User: What surface does this nanobody cover on its target, a DUF1707 domain-containing protein from Synechococcaceae cyanobacterium SM2_3_1?

Target: MDIASVRAIVDRALADGKLTAAEHDEIEAAILADGVVTVEEMELLESIAEQVRQGQIELIGPDGRPV

Starting nanobody: EVQLVESGGGLVQPGGSLRLSCAASGRTFSVNAMAWFRQAPGQEREFVAGIIFRDDSTLYADSVRGRFTNSRDNSKNTLYLQMNSLRAEDTAVYYCAAGIYSIPPALSHIGVYLYWGQGTLVTVSS

In silico complex, binder last:
Amino acid sequence: MDIASVRAIVDRALADGKLTAAEHDEIEAAILADGVVTVEEMELLESIAEQVRQGQIELIGPDGRPV
Amino acid sequence: EVQLVESGGGLVQPGGSLRLSCAASGRTFSVNAMAWFRQAPGQEREFVAGIIFRDDSTLYADSVRGRFTNSRDNSKNTLYLQMNSLRAEDTAVYYCAAGIYSIPPALSHIGVYLYWGQGTLVTVSS
């Protein structure tokens, strides 16, 4: 699994404070590509979730509006 | 915004059964997994059971496997936990959680869940 691709998506989301449905799908696809979820990937997923809970990242639904 | 409301907790004797419900409401289109966690006094909150909505993949903690069954009602975004053969060690506050990831290995990881209910108390005592 290429953790660098997932980190790049996270960096984009942090830069504008938004995580779109397409970016979410891209993160999941990258993490599941080899069928193994590493400790580093799990920590990244947890970090994203924490930033959403704290309001640093806003989830954007498929209709283009915040969740 | 997703709101989770648990119900079904109560007092039950050892060997008995309860069914917990968790209704999800609000903008639930981003909810891709739900789970139950529990916390006994003086303990950390621990994973009980989780389900991935896309394919109904389930994961159970070893301590409840064979006794508890996770299920859901697609039409109502409602998660159920059927608890059978209850034991004193099952006494805890049970929390419903919802998250955005469709990643089965993540189901047991408390840090991936975005939305939490207030909990429902289950007491197993004679």
């Amino acid at each position: 699994m290429d953790i660098a691709s997932v980190r790049a998506i996270v960096d984009r989301a942090l830069a504008d404070g938004k995580l779109t449905a397409a970016e979410h799908d891209e993160i999941e696809a990258a993490i599941l590509a080899d069928g193994v979820v590493t400790v580093e990937e799990m920590e990244l997923l947890e970090s994203i979730a924490e930033q959403v809970r704290q309001g640093q990242i806003e989830l954007i639904g498929p209709d283009g509006r915040p969740v | 915004e997703v709101q989770l409301v648990e119900s079904g907790g109560g007092l039950v004797q050892p060997g008995g059964s309860l069914r917990l419900s968790c209704a999800a409401s609000g903008r639930t289109f981003s909810v891709n997994a739900m789970a139950w966690f529990r916390q006994a006094p003086g303990q950390e909150r621990e994973f009980v059971a989780g389900i991935i909505f896309r394919d109904d993949s389930t994961l159970y903690a070893d301590s409840v496997r064979g006794r508890f069954t996770n299920s859901r009602d697609n039409s109502k975004n409602t998660l159920y936990l059927q608890m059978n053969s209850l034991r004193a060690e099952d006494t805890a506050v049970y929390y419903c959680a919802a998250g955005i990831y469709s990643i089965p290995p993540a189901l047991s990881h408390i840090g991936v869940y975005l939305y939490w209910g207030q909990g429902t108390l289950v007491t197993v005592s004679s």

Model: It covers a mostly helical face that mixes hydrophobic and charged residues. The binder's CDR3 loop lies across target H24, E28, M42, L45, E46 and R53, while CDR1 meets the target loop from G61 to V67. Numbering is sequential along each chain, not an antibody scheme. All structures and outcomes here are a structural model's predictions, plausible but untested by experiment.

User: What does I100→V/L114→P/Y115→N do to the binder?

Model: This mutant is far less likely to bind, by the model. Originally, binder I100 rests on target H24 and L59, binder L114 on target A49 and V52, and binder Y115 only grazes the surface. The mutant cannot be placed reliably; proline may distort the loop.

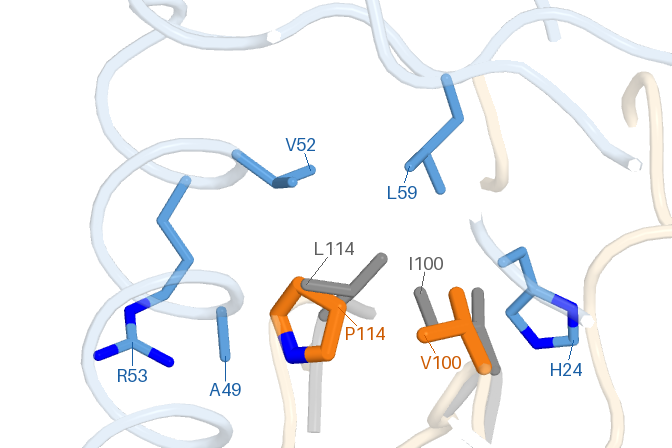
L114→P and I100→V near target H24, A49, V52 and L59, with old side chains gray, new ones orange and target residues blue. Each close-up shows one of several predicted models, with close polar atoms joined by dashes; a bond that most other predictions lack is treated as absent in the text.

User: And Y101→Q/G111→E/Y113→K?

Model: It is predicted to be strongly deleterious, with no dependable binding geometry. The mutations remove the binder's Y101 ring from target H24 and L45, and alter positions 111 and 113, whose backbones hydrogen-bond to target R53.

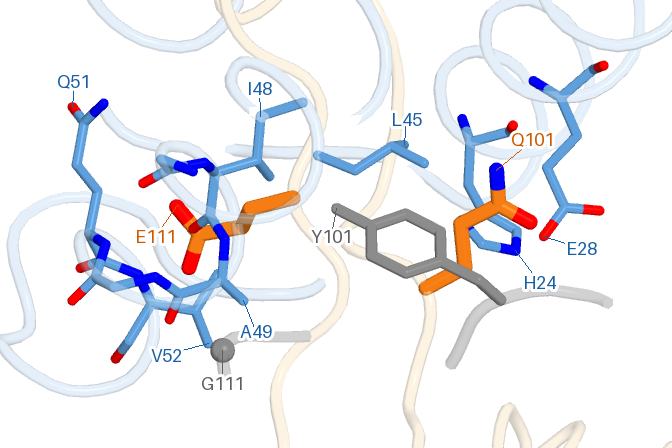
Y101→Q and G111→E, overlaid on the earlier pose, near target H24, E28, L45 and A49.

User: How about S102→L/G111→S/V112→T?

Model: It underperforms badly in silico. In the starting binder, the S102 and G111 backbones bond to target E28 and R53, and V112 skims the helix around target L45. The mutant's placement is too uncertain to reveal the cause.

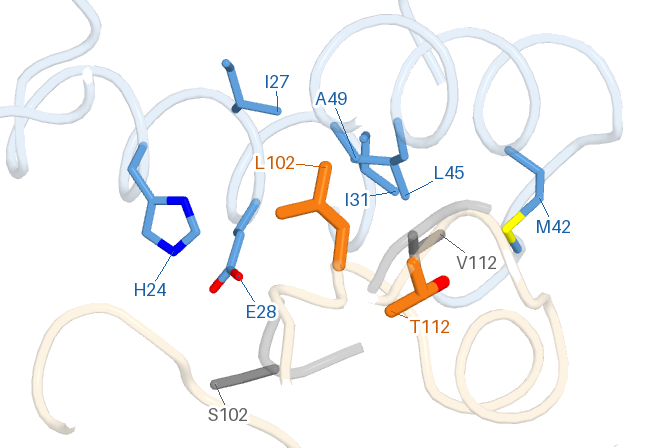
S102→L and V112→T, overlaid on the earlier pose, near target E28, M42 and L45.

User: What happens with I100→R/S102→R?

Model: The pair is predicted to be deleterious. Binder R100 stays against target H24 and L59, and binder R102 gains salt bridges to target D25 and E28. However, position 100 loses its backbone hydrogen bond to H24, and binder Y101 its bond to the target L45 backbone, which may outweigh the charge pairing.

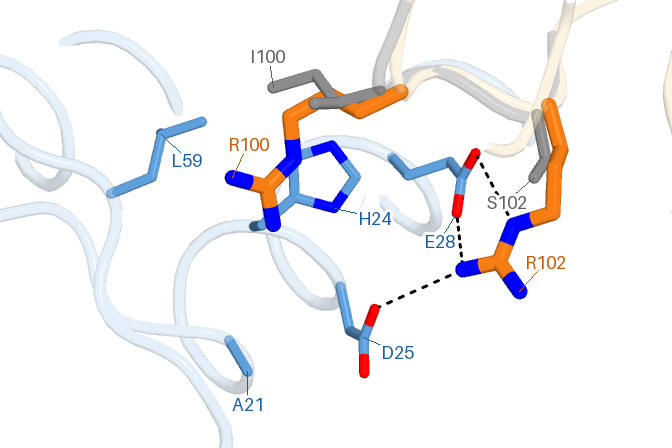
I100→R and S102→R beside target H24, D25, E28 and L59.

User: What about I100→H/Y101→N?

Model: By the model, it is less likely to bind. Binder H100 still touches target H24 and L59 but lacks the backbone bond. The small, polar N101 gives up tyrosine's hold on target L45, and a new hydrogen bond from binder S102 to target E28 apparently cannot compensate.

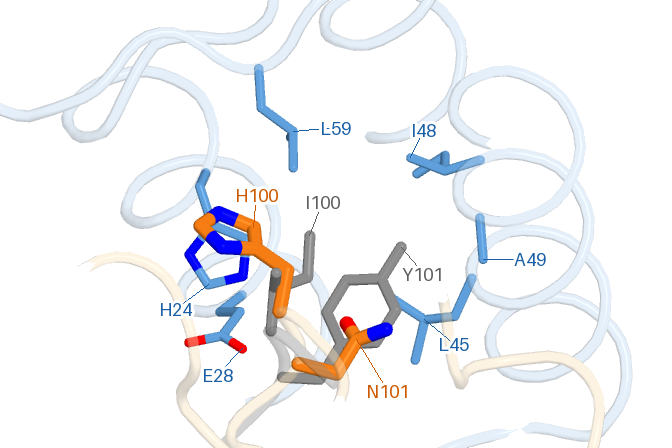
I100→H and Y101→N beside target H24, E28, L45 and L59.

User: And F29→E/A106→K?

Model: This mutant underperforms severely in silico and finds no convincing placement. Binder F29 lies against target G61, P62 and V67, and binder A106 against target M42, so charged replacements may suit these nonpolar patches poorly.

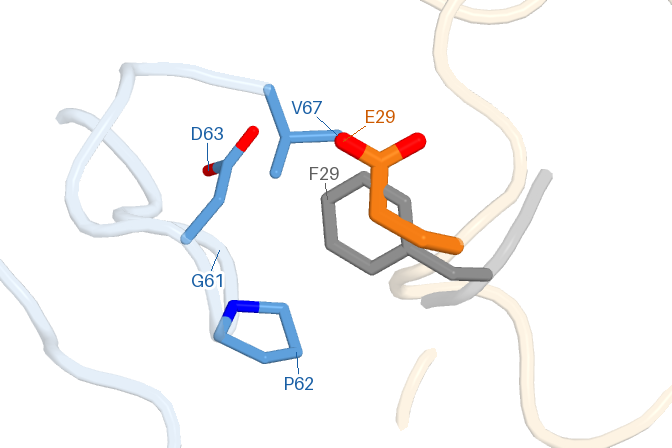
F29→E near target G61, P62, D63 and V67.

User: What does F29→Y do?

Model: It is predicted to be neutral. Tyrosine covers target G61, P62 and V67 just as phenylalanine does, and its hydroxyl seems to add nothing. The starting nanobody remains the best design so far.

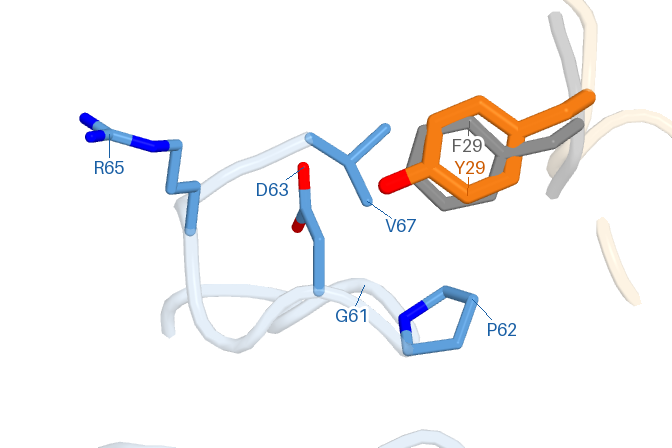
F29→Y beside target G61, P62 and V67.

User: How does S102→D/P105→G/G111→Y fare?

Model: It is much less likely to bind, by the model, and yields no trustworthy complex. Aspartate brings negative charge near target E28, glycine removes the rigid proline resting on target V37, and tyrosine adds bulk near target R53. Any of these could contribute.

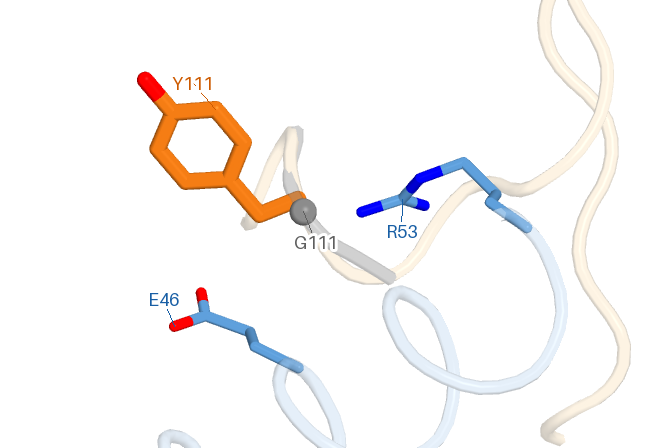
G111→Y near target E46 and R53.

User: What about H109→R/G111→R?

Model: It outperforms the start in silico and becomes the best design so far. Binder R109 keeps the contact with target M42 and replaces histidine's hydrogen bond to target E46 with a salt bridge. Binder R111 also leans on E46 and retains its backbone bond to target R53, despite their like charges. Binder I103 and V112 settle onto target V37 and L45. Better pairing with acidic E46 is a plausible reason, though neither arginine is tested alone.

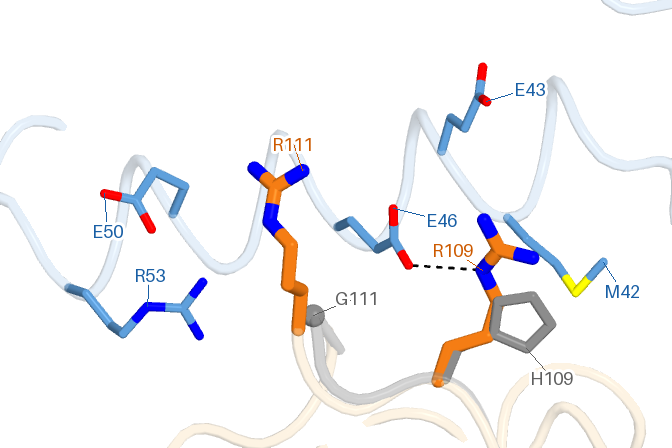
H109→R and G111→R beside target M42, E46 and R53.

User: From there, what does R54→H/R111→P/Y115→K do?

Model: It is predicted to be highly deleterious, leaving the binder's placement unresolved. Binder R54 and Y115 have little contact to lose, so one suspect is proline at 111, which could disturb the backbone that bonds to target R53.

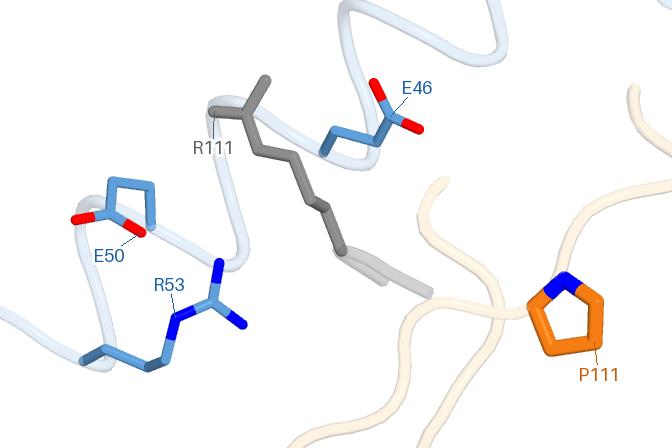
R111→P, overlaid on the earlier pose, near target E46, E50 and R53.

User: And I103→T alone?

Model: That mutant is far less likely to bind, by the model. Binder I103 nestles among target E28, I31, L32, V37 and L45. Threonine hydrogen-bonds to E28 but no longer packs against it, I31 or L32, and binder R109 and V112 lose packing too. This largely hydrophobic patch appears to need a larger, nonpolar side chain.

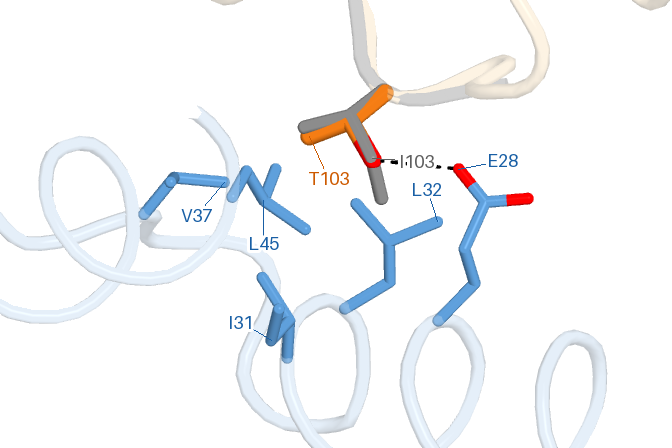
I103→T among target E28, I31, L32, V37 and L45.

User: What about S102→L by itself?

Model: It underperforms in silico. Leucine keeps the backbone bond to target E28 and adds packing there, while binder R109 loses its packing against target E46. A greasy side chain may be a poor neighbor for the E28 carboxylate.

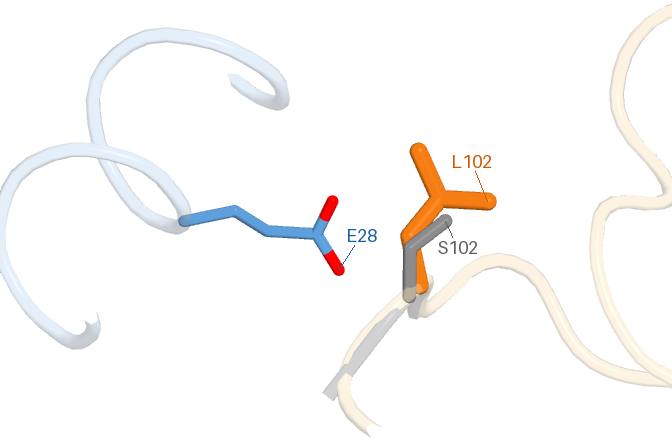
S102→L beside target E28.

User: How does I100→M fare?

Model: The mutation is predicted to be beneficial and is carried forward. Like isoleucine, methionine lies on target H24 and L59, with a backbone bond to H24. Binder I103 and R109 actually lose some packing, so the contacts do not explain the gain.

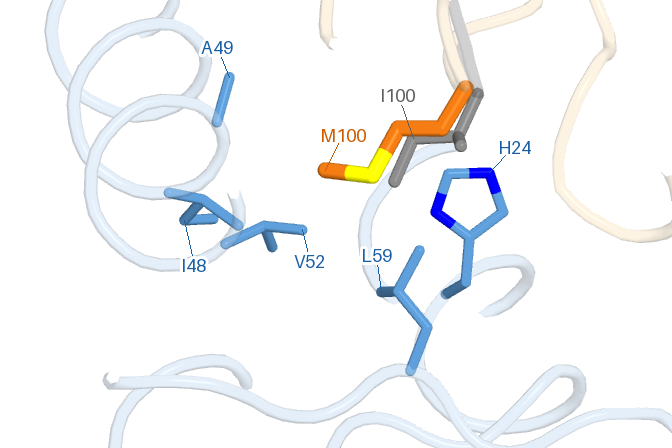
I100→M near target H24, V52 and L59.

User: And V112→I/L114→M?

Model: In silico, it underperforms by a wide margin. Binder I112 touches target L45 as well as E46, while binder M114 keeps target V52 but trades A49 for L59. These modest shifts do not readily account for so large a drop.

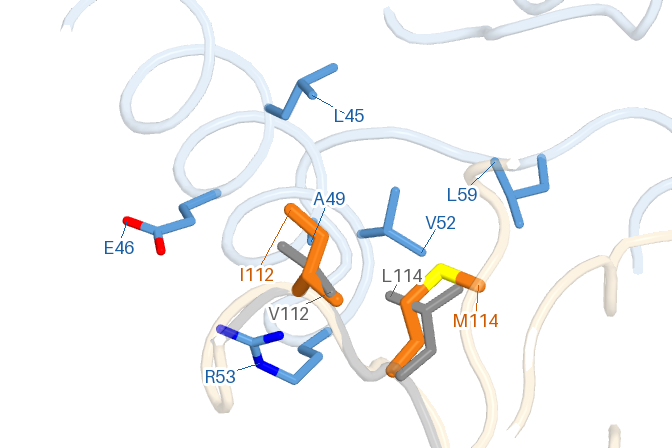
L114→M and V112→I near target L45, E46, A49, V52 and L59.

User: What happens with F29→S/S30→M/Y101→F?

Model: This mutant is more likely to bind, by the model, and becomes the best design so far. Binder S29 keeps only target P62, but M30 spreads over target A21, H24, G61 and V67, where serine made only glancing contact. Binder F101 gives up the hydrogen bond to the target L45 backbone, keeps its ring contacts and reaches target I48. Elsewhere, binder I103 and V112 regain packing while A106 loses it. Broader nonpolar coverage may explain the gain, which belongs to the mutations as a set.

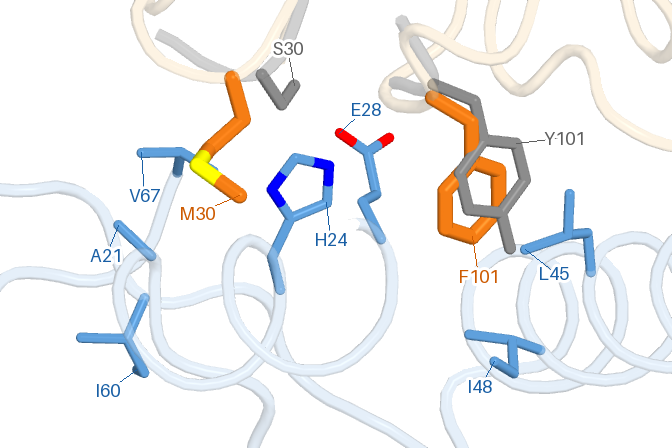
Y101→F and S30→M near target A21, H24, L45, I48 and V67.

User: What does I103→L do?

Model: It is predicted to be deleterious. Leucine keeps target E28 and L32 and picks up I31, but lets go of V37 and L45. Since the side chains are equal in size, branching seems to matter as well as hydrophobicity.

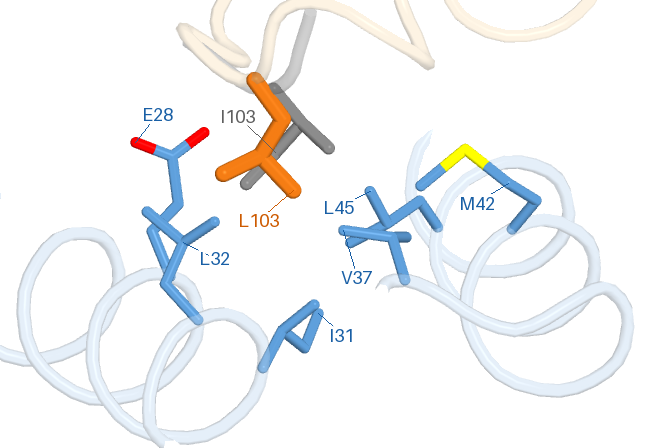
I103→L among target I31, L32, V37 and L45.

User: How about S29→N/F101→L/A106→G?

Model: It underperforms the best design so far in silico. Binder N29 still meets target P62 and position 106 stays peripheral, but L101 only brushes the surface the ring covered. Binder M100 also loses its bond to target H24. Losing the ring may be the main cost, despite a new salt bridge from binder R54 to target D25.

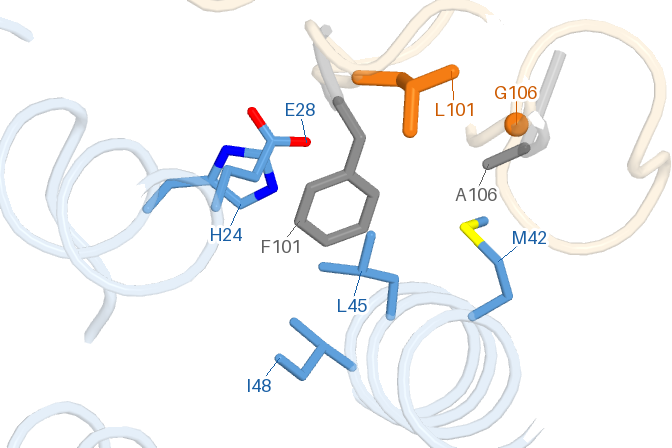
F101→L and A106→G near target H24, M42, L45 and I48.

User: And N32→D/R109→N?

Model: By the model, this one is less likely to bind. Binder position 32, previously just grazing target H24, now puts a negative charge near target E28. Binder N109 offers target E46 a hydrogen bond in place of the salt bridge. Both changes probably worsen the match to this acidic face.

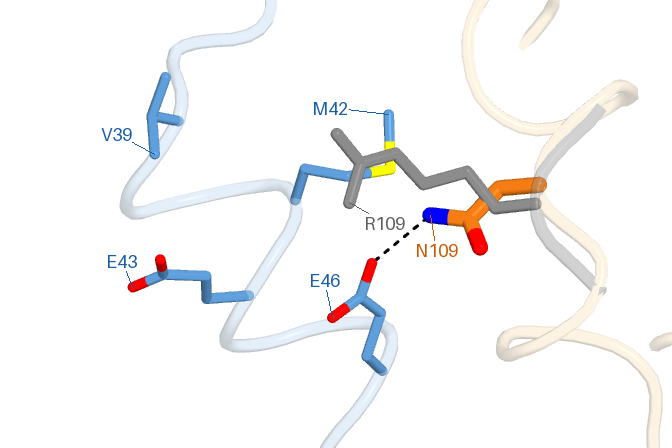
R109→N beside target M42, E43 and E46.

User: What about S29→D/M100→I/F101→Y?

Model: The combination is predicted to be deleterious. Binder D29 keeps target P62 but sits near the like charge of D63. Binder I100 lacks the contact methionine now makes with target L19, and binder Y101 recovers its bond to target L45 while losing E28 and I48. Repulsion and reduced packing may both count.

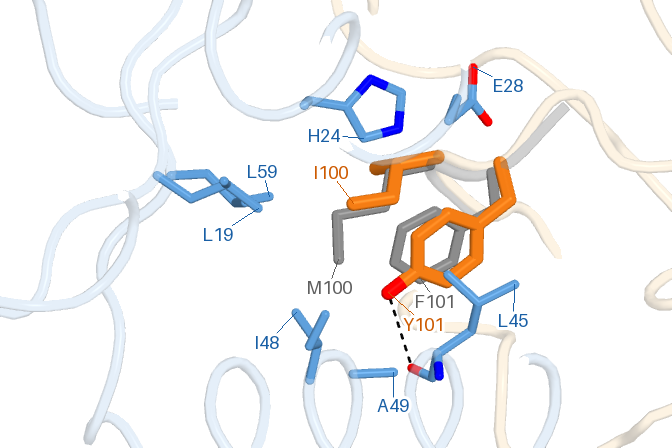
M100→I and F101→Y near target L19, H24, L45 and I48.

User: Which design is best overall?

Model: The one carrying F29→S/S30→M/I100→M/Y101→F/H109→R/G111→R. It far outperforms the start in silico, and its interface is predicted with confidence.

Final nanobody: EVQLVESGGGLVQPGGSLRLSCAASGRTSMVNAMAWFRQAPGQEREFVAGIIFRDDSTLYADSVRGRFTNSRDNSKNTLYLQMNSLRAEDTAVYYCAAGMFSIPPALSRIRVYLYWGQGTLVTVSS

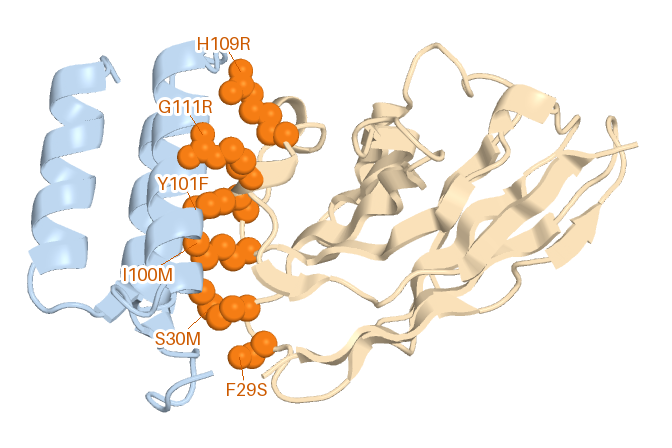
The whole final complex, with the target pale blue, the binder pale orange and side chains that differ from the start as orange spheres.

User: What does this target want from a binder?

Model: The predictions favor a well-fitted hydrophobic center in CDR3: methionine at 100 against target L19, H24 and L59, an aromatic ring at 101 over target L45 and I48, and isoleucine at 103 among target L32, V37 and L45. They also favor arginines at 109 and 111 beside target E46, and methionine at 30 with serine at 29, although those choices, like F101, are supported only in combination.

Around that center, the modelled interface keeps backbone hydrogen bonds from binder 100, 102, 111 and 113 to target H24, E28 and R53. Binder R27 pairs with target D63, and binder L114 covers target A49 and V52.

The predictions disfavor threonine or leucine at 103, leucine at 102, and mutants that lose the ring at 101 or place acidic residues near target E28 or D63. Combinations that add proline to CDR3, or change V112 and L114 together, also fare poorly. A new salt bridge or hydrogen bond is not expected to be enough when existing packing or backbone bonds are lost with it.